The starting design, a 67-residue minibinder, lay with three helices and a short C-terminal strand against endoribonuclease YbeY from Planctomycetota. All structures and binding outcomes described here were computed, not measured.

Target sequence: MNTTPANSTSPIVDASSESASDDDSAPPQSAPDPLPQSSPDNPLADFELHISREADDCAPSTDGWLEPMIRKALIAADVTTGSLGINIVHDDRMADLHMQFMNIPGTTDVLTFDMRDDTADPFEGDIVICIDEAARQAEAHKHDTRTELLLYAVHGILHLLGYDDHELEDFQTMHKREDEILQAIGIGKVFNLKPDDKPKGYQSNQ

Starting binder sequence: RRRPGETPEEHLERLRELVASPPNFAAALREARRQRELPDFLDAAAELMKENPAFRAEVDRIVSSRR

Predicted complex (target, then binder):
């Protein structure tokens, strides 16, 4: 189940052999910006990330924290080509989308749209995230709302990679992977899974 | 979002053209995202799902949420 990302060591080794001594000084965003574009200095050069905020009173995605952290999470998840859209909404909008697309009343934390026909296709998907649910969970978990938004984005990314949290073994695998990513990007472990933890809403009736 | 001067009917028709042959819902959603129209696209897609069972079935295969 978790066999795919185990190869992260190989790419890291090659990256360390780059001749950083030369500083090609041509780094970040030299291009005109009508398109999000590839750059050899950016591992996500062939990856398109868009964050939109229907929740107007949210901090903008360009406030300097969330977007860079999502980019780090993509790299840690070995997702370097493809595209991802993230739309941050309030409870009312999420409840509408949840009913419209899933026929389920009420808000939720994350909706994902998996655009790939095959897991071998380049990563492609969209995630809708509820900031009001993130705020409630951040209060309950004693961390801030932006960290919870990042958790929801990482969760959605893993869902789009084919992870699932409905069955017990899949739940444990997914949350372990979430913690690995969060640790790699400097957040640390959040789920701290124990062997008997179960998914929210897990049906144990066999 | 609906473009300046675009009526709701014109907006919906543009979205229908985006999902027409050969593009599927995924391709249309990606294009709406690139055009910064994702919120309006989701509204229009939800309306189309009410009228089009084949489109609804396509979206059902794509969308997920936690329960």
């Amino acid at each position: 189940m978790n066999t795919t990302p185990a190869n992260s060591t190989s790419p890291i080794v090659d990256a360390s052999s780059e001749s950083a001594s030369d500083d090609d000084s041509a780094p970040p965003q030299s291009a005109p910006d009508p398109l999000p574009q590839s750059s050899p200095d950016n591992p996500l050069a062939d990856f398109e990330l868009h964050i939109s905020r229907e929740a107007d009173d949210c901090a903008p995605s360009t406030d300097g924290w969330l977007e860079p952290m999502i980019r780090k999470a993509l790299i840690a998840a070995d997702v370097t080509t493809g595209s991802l859209g993230i739309n941050i909404v309030h409870d009312d909008r999420m409840a509408d989308l949840h009913m419209q697309f899933m026929n389920i009343p009420g808000t939720t934390d994350v909706l994902t749209f998996d655009m790939r026909d095959d897991t071998a296709d380049p990563f492609e998907g969209d995630i809708v995230i509820c900031i009001d649910e993130a705020a409630r969970q951040a209060e309950a978990h004693k961390h801030d709302t932006r960290t919870e938004l990042l958790l929801y984005a990482v969760h959605g990314i893993l869902h789009l990679l084919g992870y699932d949290d409905h069955e017990l073994e899949d739940f444990q695998t997914m949350h372990k992977r979430e913690d690995e990513i969060l640790q790699a990007i400097g957040i640390g472990k959040v789920f701290n899974l124990k062997p008997d933890d179960k998914p929210k809403g897990y049906q144990s009736n066999q | 979002r609906r473009r300046p001067g675009e009526t709701p009917e014109e907006h919906l028709e543009r979205l229908r053209e985006l999902v027409a042959s050969p593009p599927n819902f995924a391709a249309a959603l990606r294009e709406a995202r690139r055009q910064r129209e994702l919120p309006d696209f989701l509204d229009a897609a939800a309306e189309l799902m009410k009228e089009n069972p084949a489109f609804r079935a396509e979206v059902d295969r794509i969308v997920s949420s936690r329960r």

Binder helices 3 and 4 gathered L42, A45, A46, M49 and V59 around target F101. Helix 2 rested on target F113 and M115 and directed arginines toward acidic target residues. The strand paired its backbone with target T112 and placed binder R66 beside target H155. Each step modified the working design, the best so far, and was compared with it.

Step 1 introduced A26Y in helix 2, where alanine had packed against target M115. Following this substitution, the binder was predicted to bind less tightly. Y26 gained no new partner, and binder L29 lost contact with target D126. The ring may have been too bulky to seat there, and the starting design was retained.

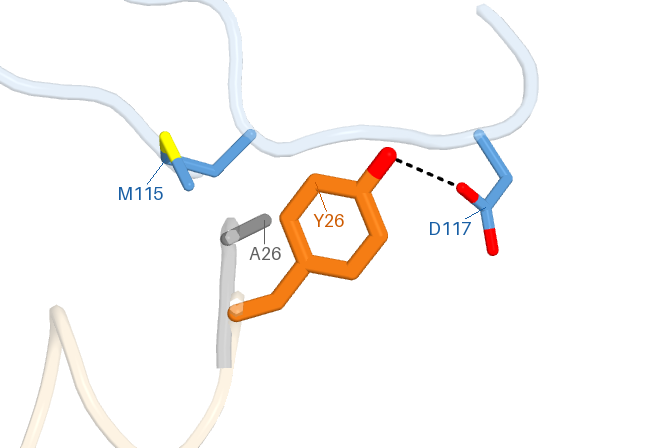
A26Y near target M115 and D117, with the old side chain gray, the new one orange and target residues blue. Each close-up shows one of several predicted models, with close polar atoms joined by dashes; the discussion ignores those that don't recur across predictions.

Step 2 combined L29V/R56F. L29 had touched target M115 and D126, while R56 in helix 4 had hydrogen-bonded to the backbone of target Q100 and F101. The pair was a predicted loss for binding. The pose shifted, V29 reached only M115, and F56 packed on F101 but could not supply the hydrogen bonds. Binder R33 also lost its salt bridge to target D126, so lost polar interactions may have outweighed the new packing.

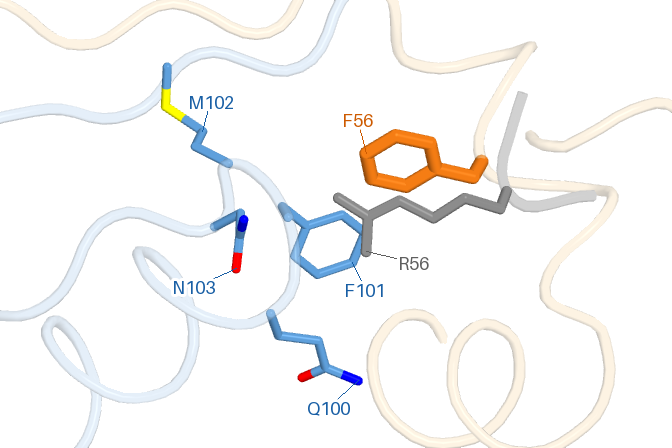
R56F beside target Q100, F101, M102 and N103.

Step 3 made F25L/R33G/V63I. F25 had packed on target F113, and V63 on target F101, M102 and F113. R33 had held several polar contacts, including the bridge to target D126. With these substitutions, modelled binding was looser, and no reliable pose emerged. Glycine removes the arginine's side-chain contacts and tends to destabilize helices, making it a plausible but unisolated cause.

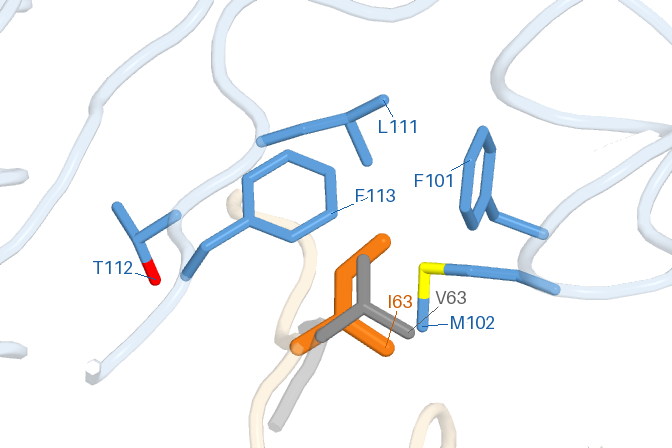
V63I among target F101, M102 and F113.

Step 4 introduced A45V/S65A. A45 had touched target F101, while S65 had hydrogen-bonded to target H98 and packed on M102 and L111. Predicted binding was up, and this became the working design. In a shifted pose, V45 still met F101, A65 kept only M102, and binder R33 added a salt bridge to target E124. Valine may have covered the aromatic ring better, or alanine may have suited the nonpolar methionine.

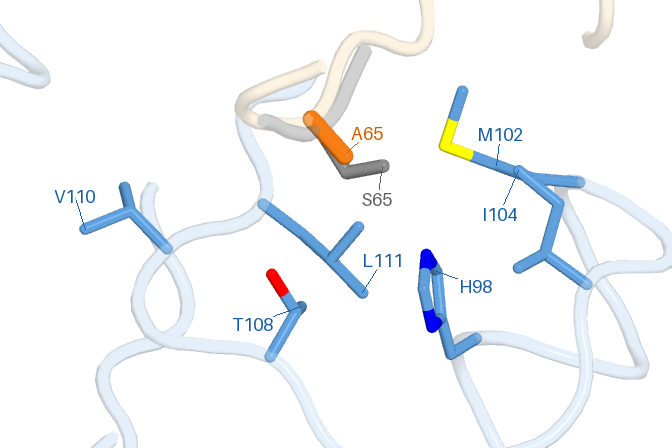
S65A near target H98, M102 and L111.

Step 5 made R30F/V45F/R66K. R30 had formed a salt bridge with target E124, and V45 had packed on target F101. R66 had bridged to target D109 and touched H155. The resulting binder was expected to bind far less tightly. F30 only grazed target M115, F45 stayed on F101, and K66 contacted target V110, H155 and H159. The loss of both salt bridges, or crowding at position 45, could have been responsible.

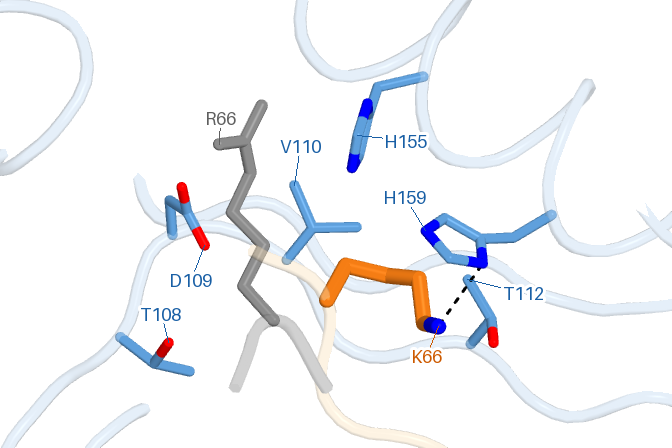
R66K near target D109, V110, H155 and H159.

Step 6 changed only the strand arginine that lay against target D109 and H155. R66H was a predicted gain for binding and was carried forward. H66 made backbone hydrogen bonds to target T108 and V110, packed on V110, T112 and H159, and hydrogen-bonded to the last two. The compact ring apparently fitted this pocket and extended the strand pairing well enough to offset the lost salt bridge.

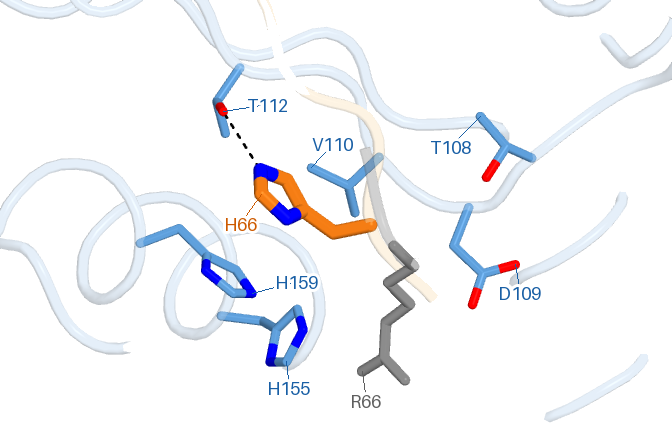
R66H beside target T108, V110, T112 and H159.

Step 7 introduced R30L/R33Y in helix 2. Both arginines had formed salt bridges with target E124, and R33 also with D126. The model gave much looser binding and could not place the binder with confidence. Neutral side chains probably left this acidic patch without the opposing charge it favored.

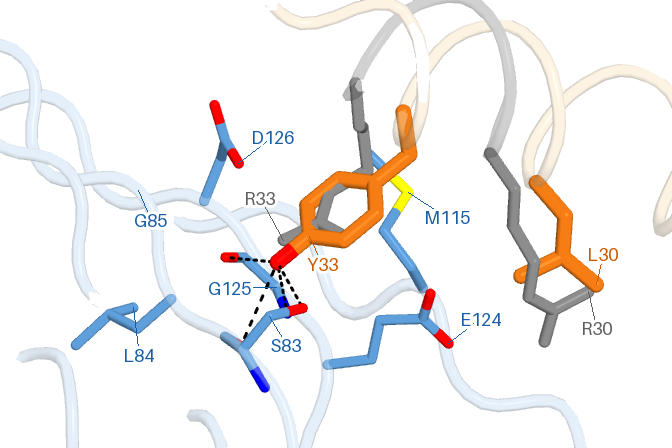
R33Y and R30L near target M115, E124 and D126.

Step 8 combined N24T/F55L/H66R. N24 and F55 had no consistent target contacts, whereas H66 had occupied the pocket at target V110, T112 and H159. Computed binding was sharply down. T24 and L55 made no lasting contacts either, and R66 returned to target D109 and H155 without a salt bridge. Reversing step 6 probably contributed, and L55 may have weakened the binder's own packing.

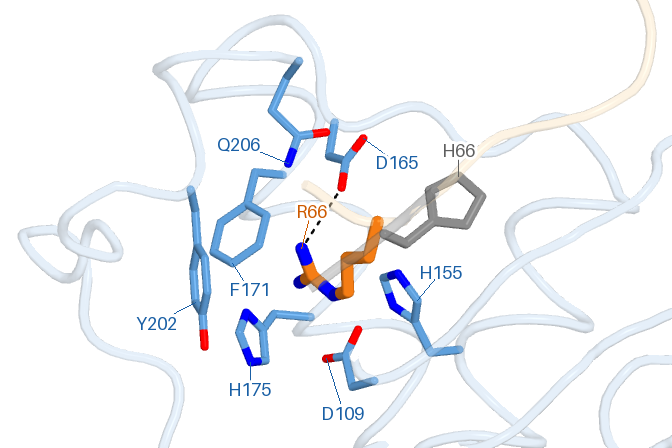
H66R near target D109, H155 and D165.

Step 9 made L29M/R33K/I62T. L29 and I62 had packed on target M115, I62 had also touched D114, and R33 had bridged to target E124 and D126. After these substitutions, the binder was predicted to bind less tightly. K33 preserved both salt bridges, and M29 additionally reached target F113 and D126. T62 kept a backbone bond to D114 but lost the packing, a possible cost of placing a smaller, polar residue there.

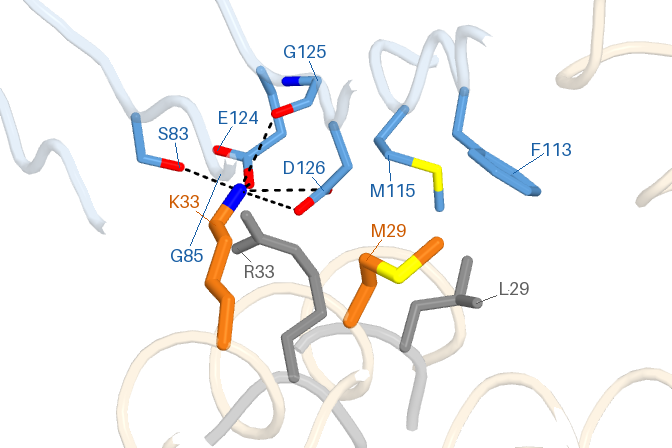
R33K and L29M near target F113, M115, E124 and D126, with the old binder overlaid on the new pose.

Step 10 introduced L29F/P39G/H66R. L29 had rested on target M115, P39 had brushed target E54 and R93, and H66 had filled the pocket beside target H159. The set was roughly binding-neutral in the prediction and was not adopted. F29 extended to target F113 and D126, the G39 backbone hydrogen-bonded to R93, and R66 bridged to target D109. These additions may have balanced the loss of the histidine.

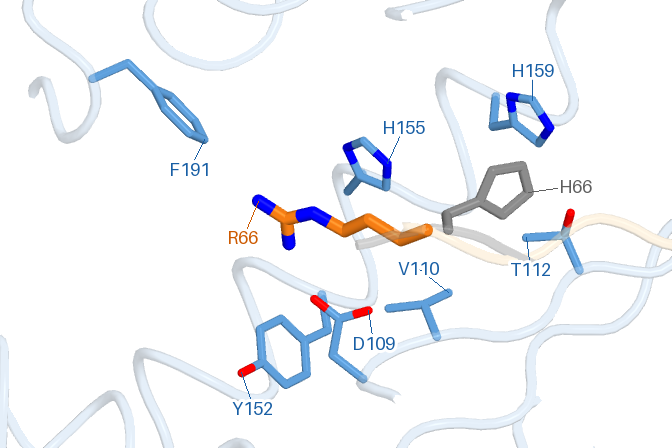
H66R beside target D109, V110, H155 and H159.

Step 11 paired R33E/H66R, replacing the arginine at target E124 and D126 and the histidine at target T112 and H159. Modelled binding became far looser, with no dependable pose. Because arginine at position 66 had allowed docking before, repulsion between E33 and the acidic patch was the likelier cause.

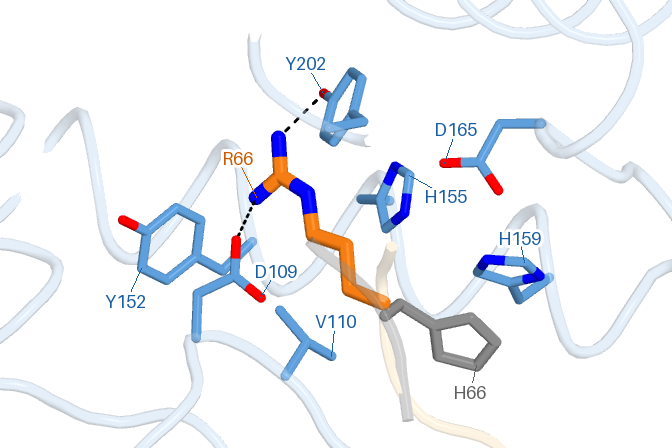
H66R near target D109, H155 and H159.

Step 12 made N24T/R36M/H66R. Loop residue N24 had lacked a stable partner, R36 had touched target H50 and bridged to D126, and H66 had bonded to target T112 and H159. Predicted binding was up, and all three substitutions entered the working design. M36 made no persistent contact, and R66 bridged to target D109. Target D117 now engaged binder T24, A26 and R30, while binder L38 packed on target D126. Since N24T/H66R had also appeared in step 8, R36M may have helped the helices reseat, although it was never tested alone.

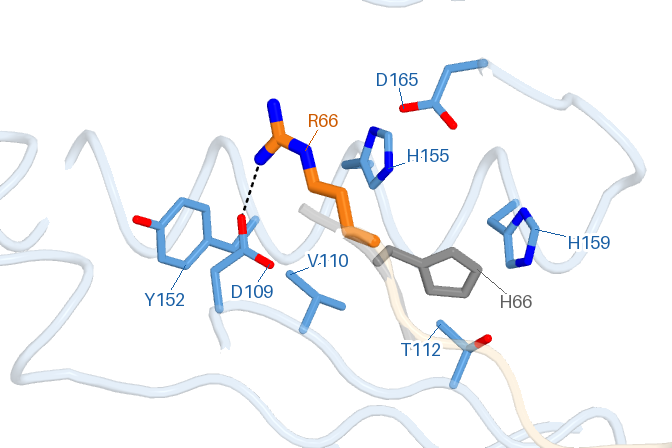
H66R among target D109, V110, T112 and H155.

Step 13 introduced A26W/V63M/R66V. A26 had touched target D117, V63 had packed on target F101, M102 and F113, and R66 had contacted target D109, V110 and H155. This binder was expected to bind much less tightly. W26 spread across target M115, R116 and D117, but M63 kept only F113, and V66 touched only target H159. Backbone bonds to target V110 and D114 disappeared, suggesting a poorly seated strand.

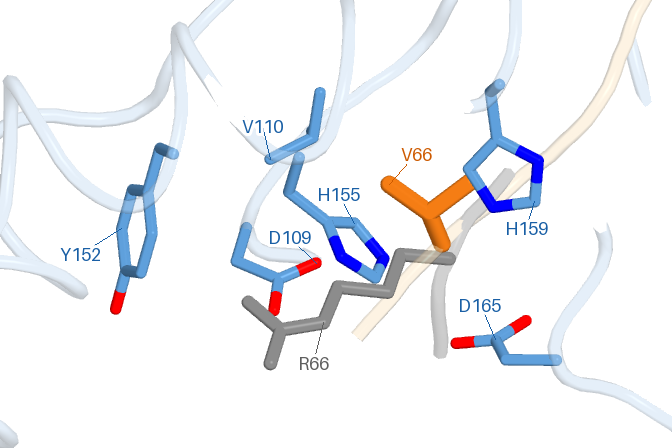
R66V near target V110, H155 and H159.

Step 14 combined I62P/R66K/R67E. I62 and R66 had paired their backbones with target D114 and V110, respectively, and R67 had barely reached target T108 and K200. The combination was a large predicted loss. The pose moved, K66 paired with target T112 instead, and E67 hydrogen-bonded to target H98 and T108. P62 lost the D114 bond. Proline lacks a backbone NH and may have pushed the strand out of register.

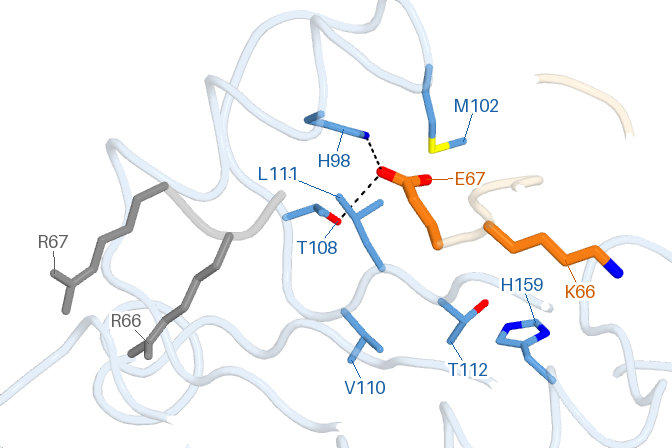
R67E and R66K near target H98, T108 and T112, with the old binder superimposed on the new pose.

Step 15 made P22L/R66L. Loop residue P22 had no regular target contact, while R66 had bridged to target D109 and packed on H155. The model gave tighter binding, and the pair was carried forward. L22 likewise had no steady partner, and binder T24 and A26 left target D117. L66 kept the backbone bond to target V110 and packed on V110, T112, H155 and H159. Filling this pocket was the likeliest benefit, though an indirect effect of L22 remained possible.

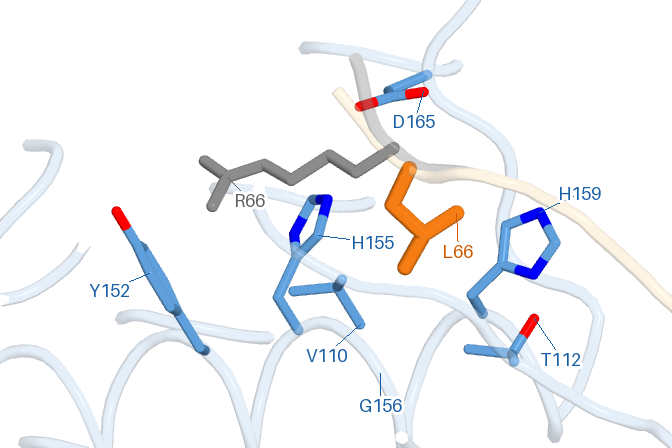
R66L among target V110, T112, H155 and H159.

Step 16 introduced L29I/F41E/V59W. L29 had grazed target M115, F41 had packed on it, and V59 had packed on target F101. Computed binding was far down, and no convincing pose was found. A charge beside the methionine, or a bulky tryptophan in the cluster around F101, could each have disrupted the nonpolar interface.

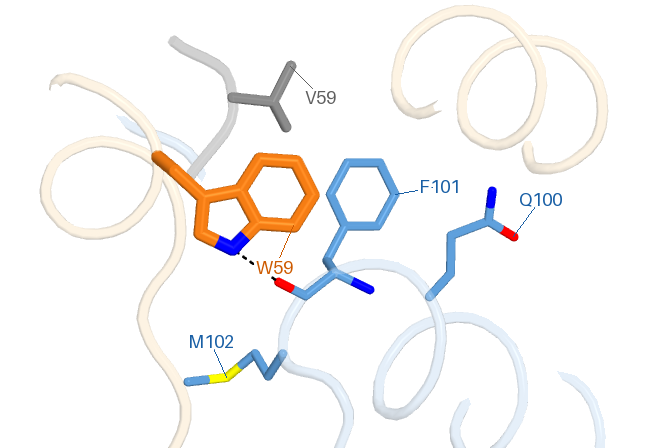
V59W beside target Q100, F101 and M102.

Step 17 made L29F/A65S/L66R. L29 had lightly touched target M115, A65 had packed on target M102, and L66 had filled the pocket at target H155 and H159. Following these substitutions, the binder was predicted to bind less tightly. F29 packed on M115, S65 made only glancing contacts, and R66 regained the bridge to target D109. Lost packing along the strand probably outweighed that bridge.

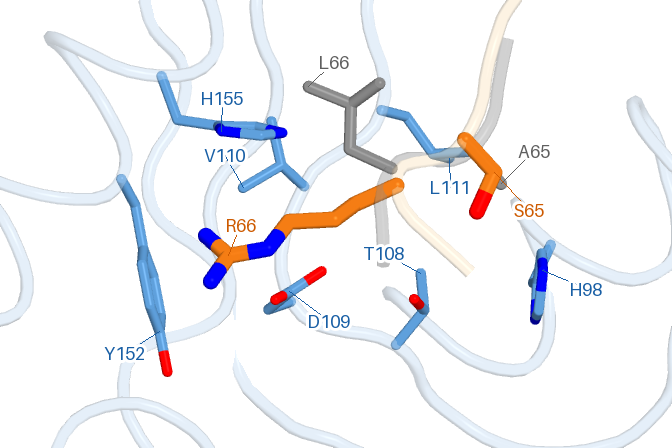
L66R and A65S near target H98, D109, V110 and H155.

The best design was therefore that of step 15, carrying P22L/N24T/R36M/A45V/S65A/R66L. Its modelled interface was confident, and it was predicted to bind far better than the starting design.

Final binder sequence: RRRPGETPEEHLERLRELVASLPTFAAALREARRQMELPDFLDAVAELMKENPAFRAEVDRIVSALR

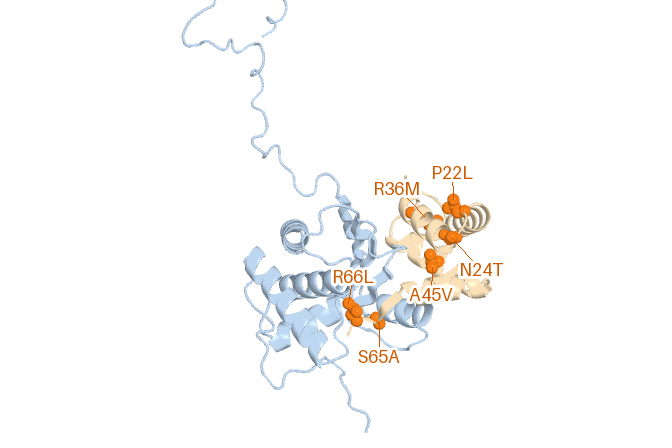
The final complex, with the target pale blue, the binder pale orange and side chains that differ from the start as orange spheres.

Overall, the predictions favored a nonpolar cluster around target F101 and F113, supplied by binder L42, V45, A46, M49, V59, I62 and V63, with F41 on target M115 and a small A65 on M102. They favored backbone pairing from binder positions 62, 64 and 66 to target D114, T112 and V110. At position 66, leucine or histidine reaching target V110, T112 and H159 appeared preferable to arginine, while designs with lysine or valine fared poorly. Positive charge suited the acidic flank, where binder R30, R33 and R34 met target D117, D126 and E124, and binder D43 complemented target R93. Although mostly tested in combination, the features to avoid were neutral or acidic residues at positions 30 and 33, large aromatics at 26, 45 and 59, negative charge at 41, and proline or threonine at 62.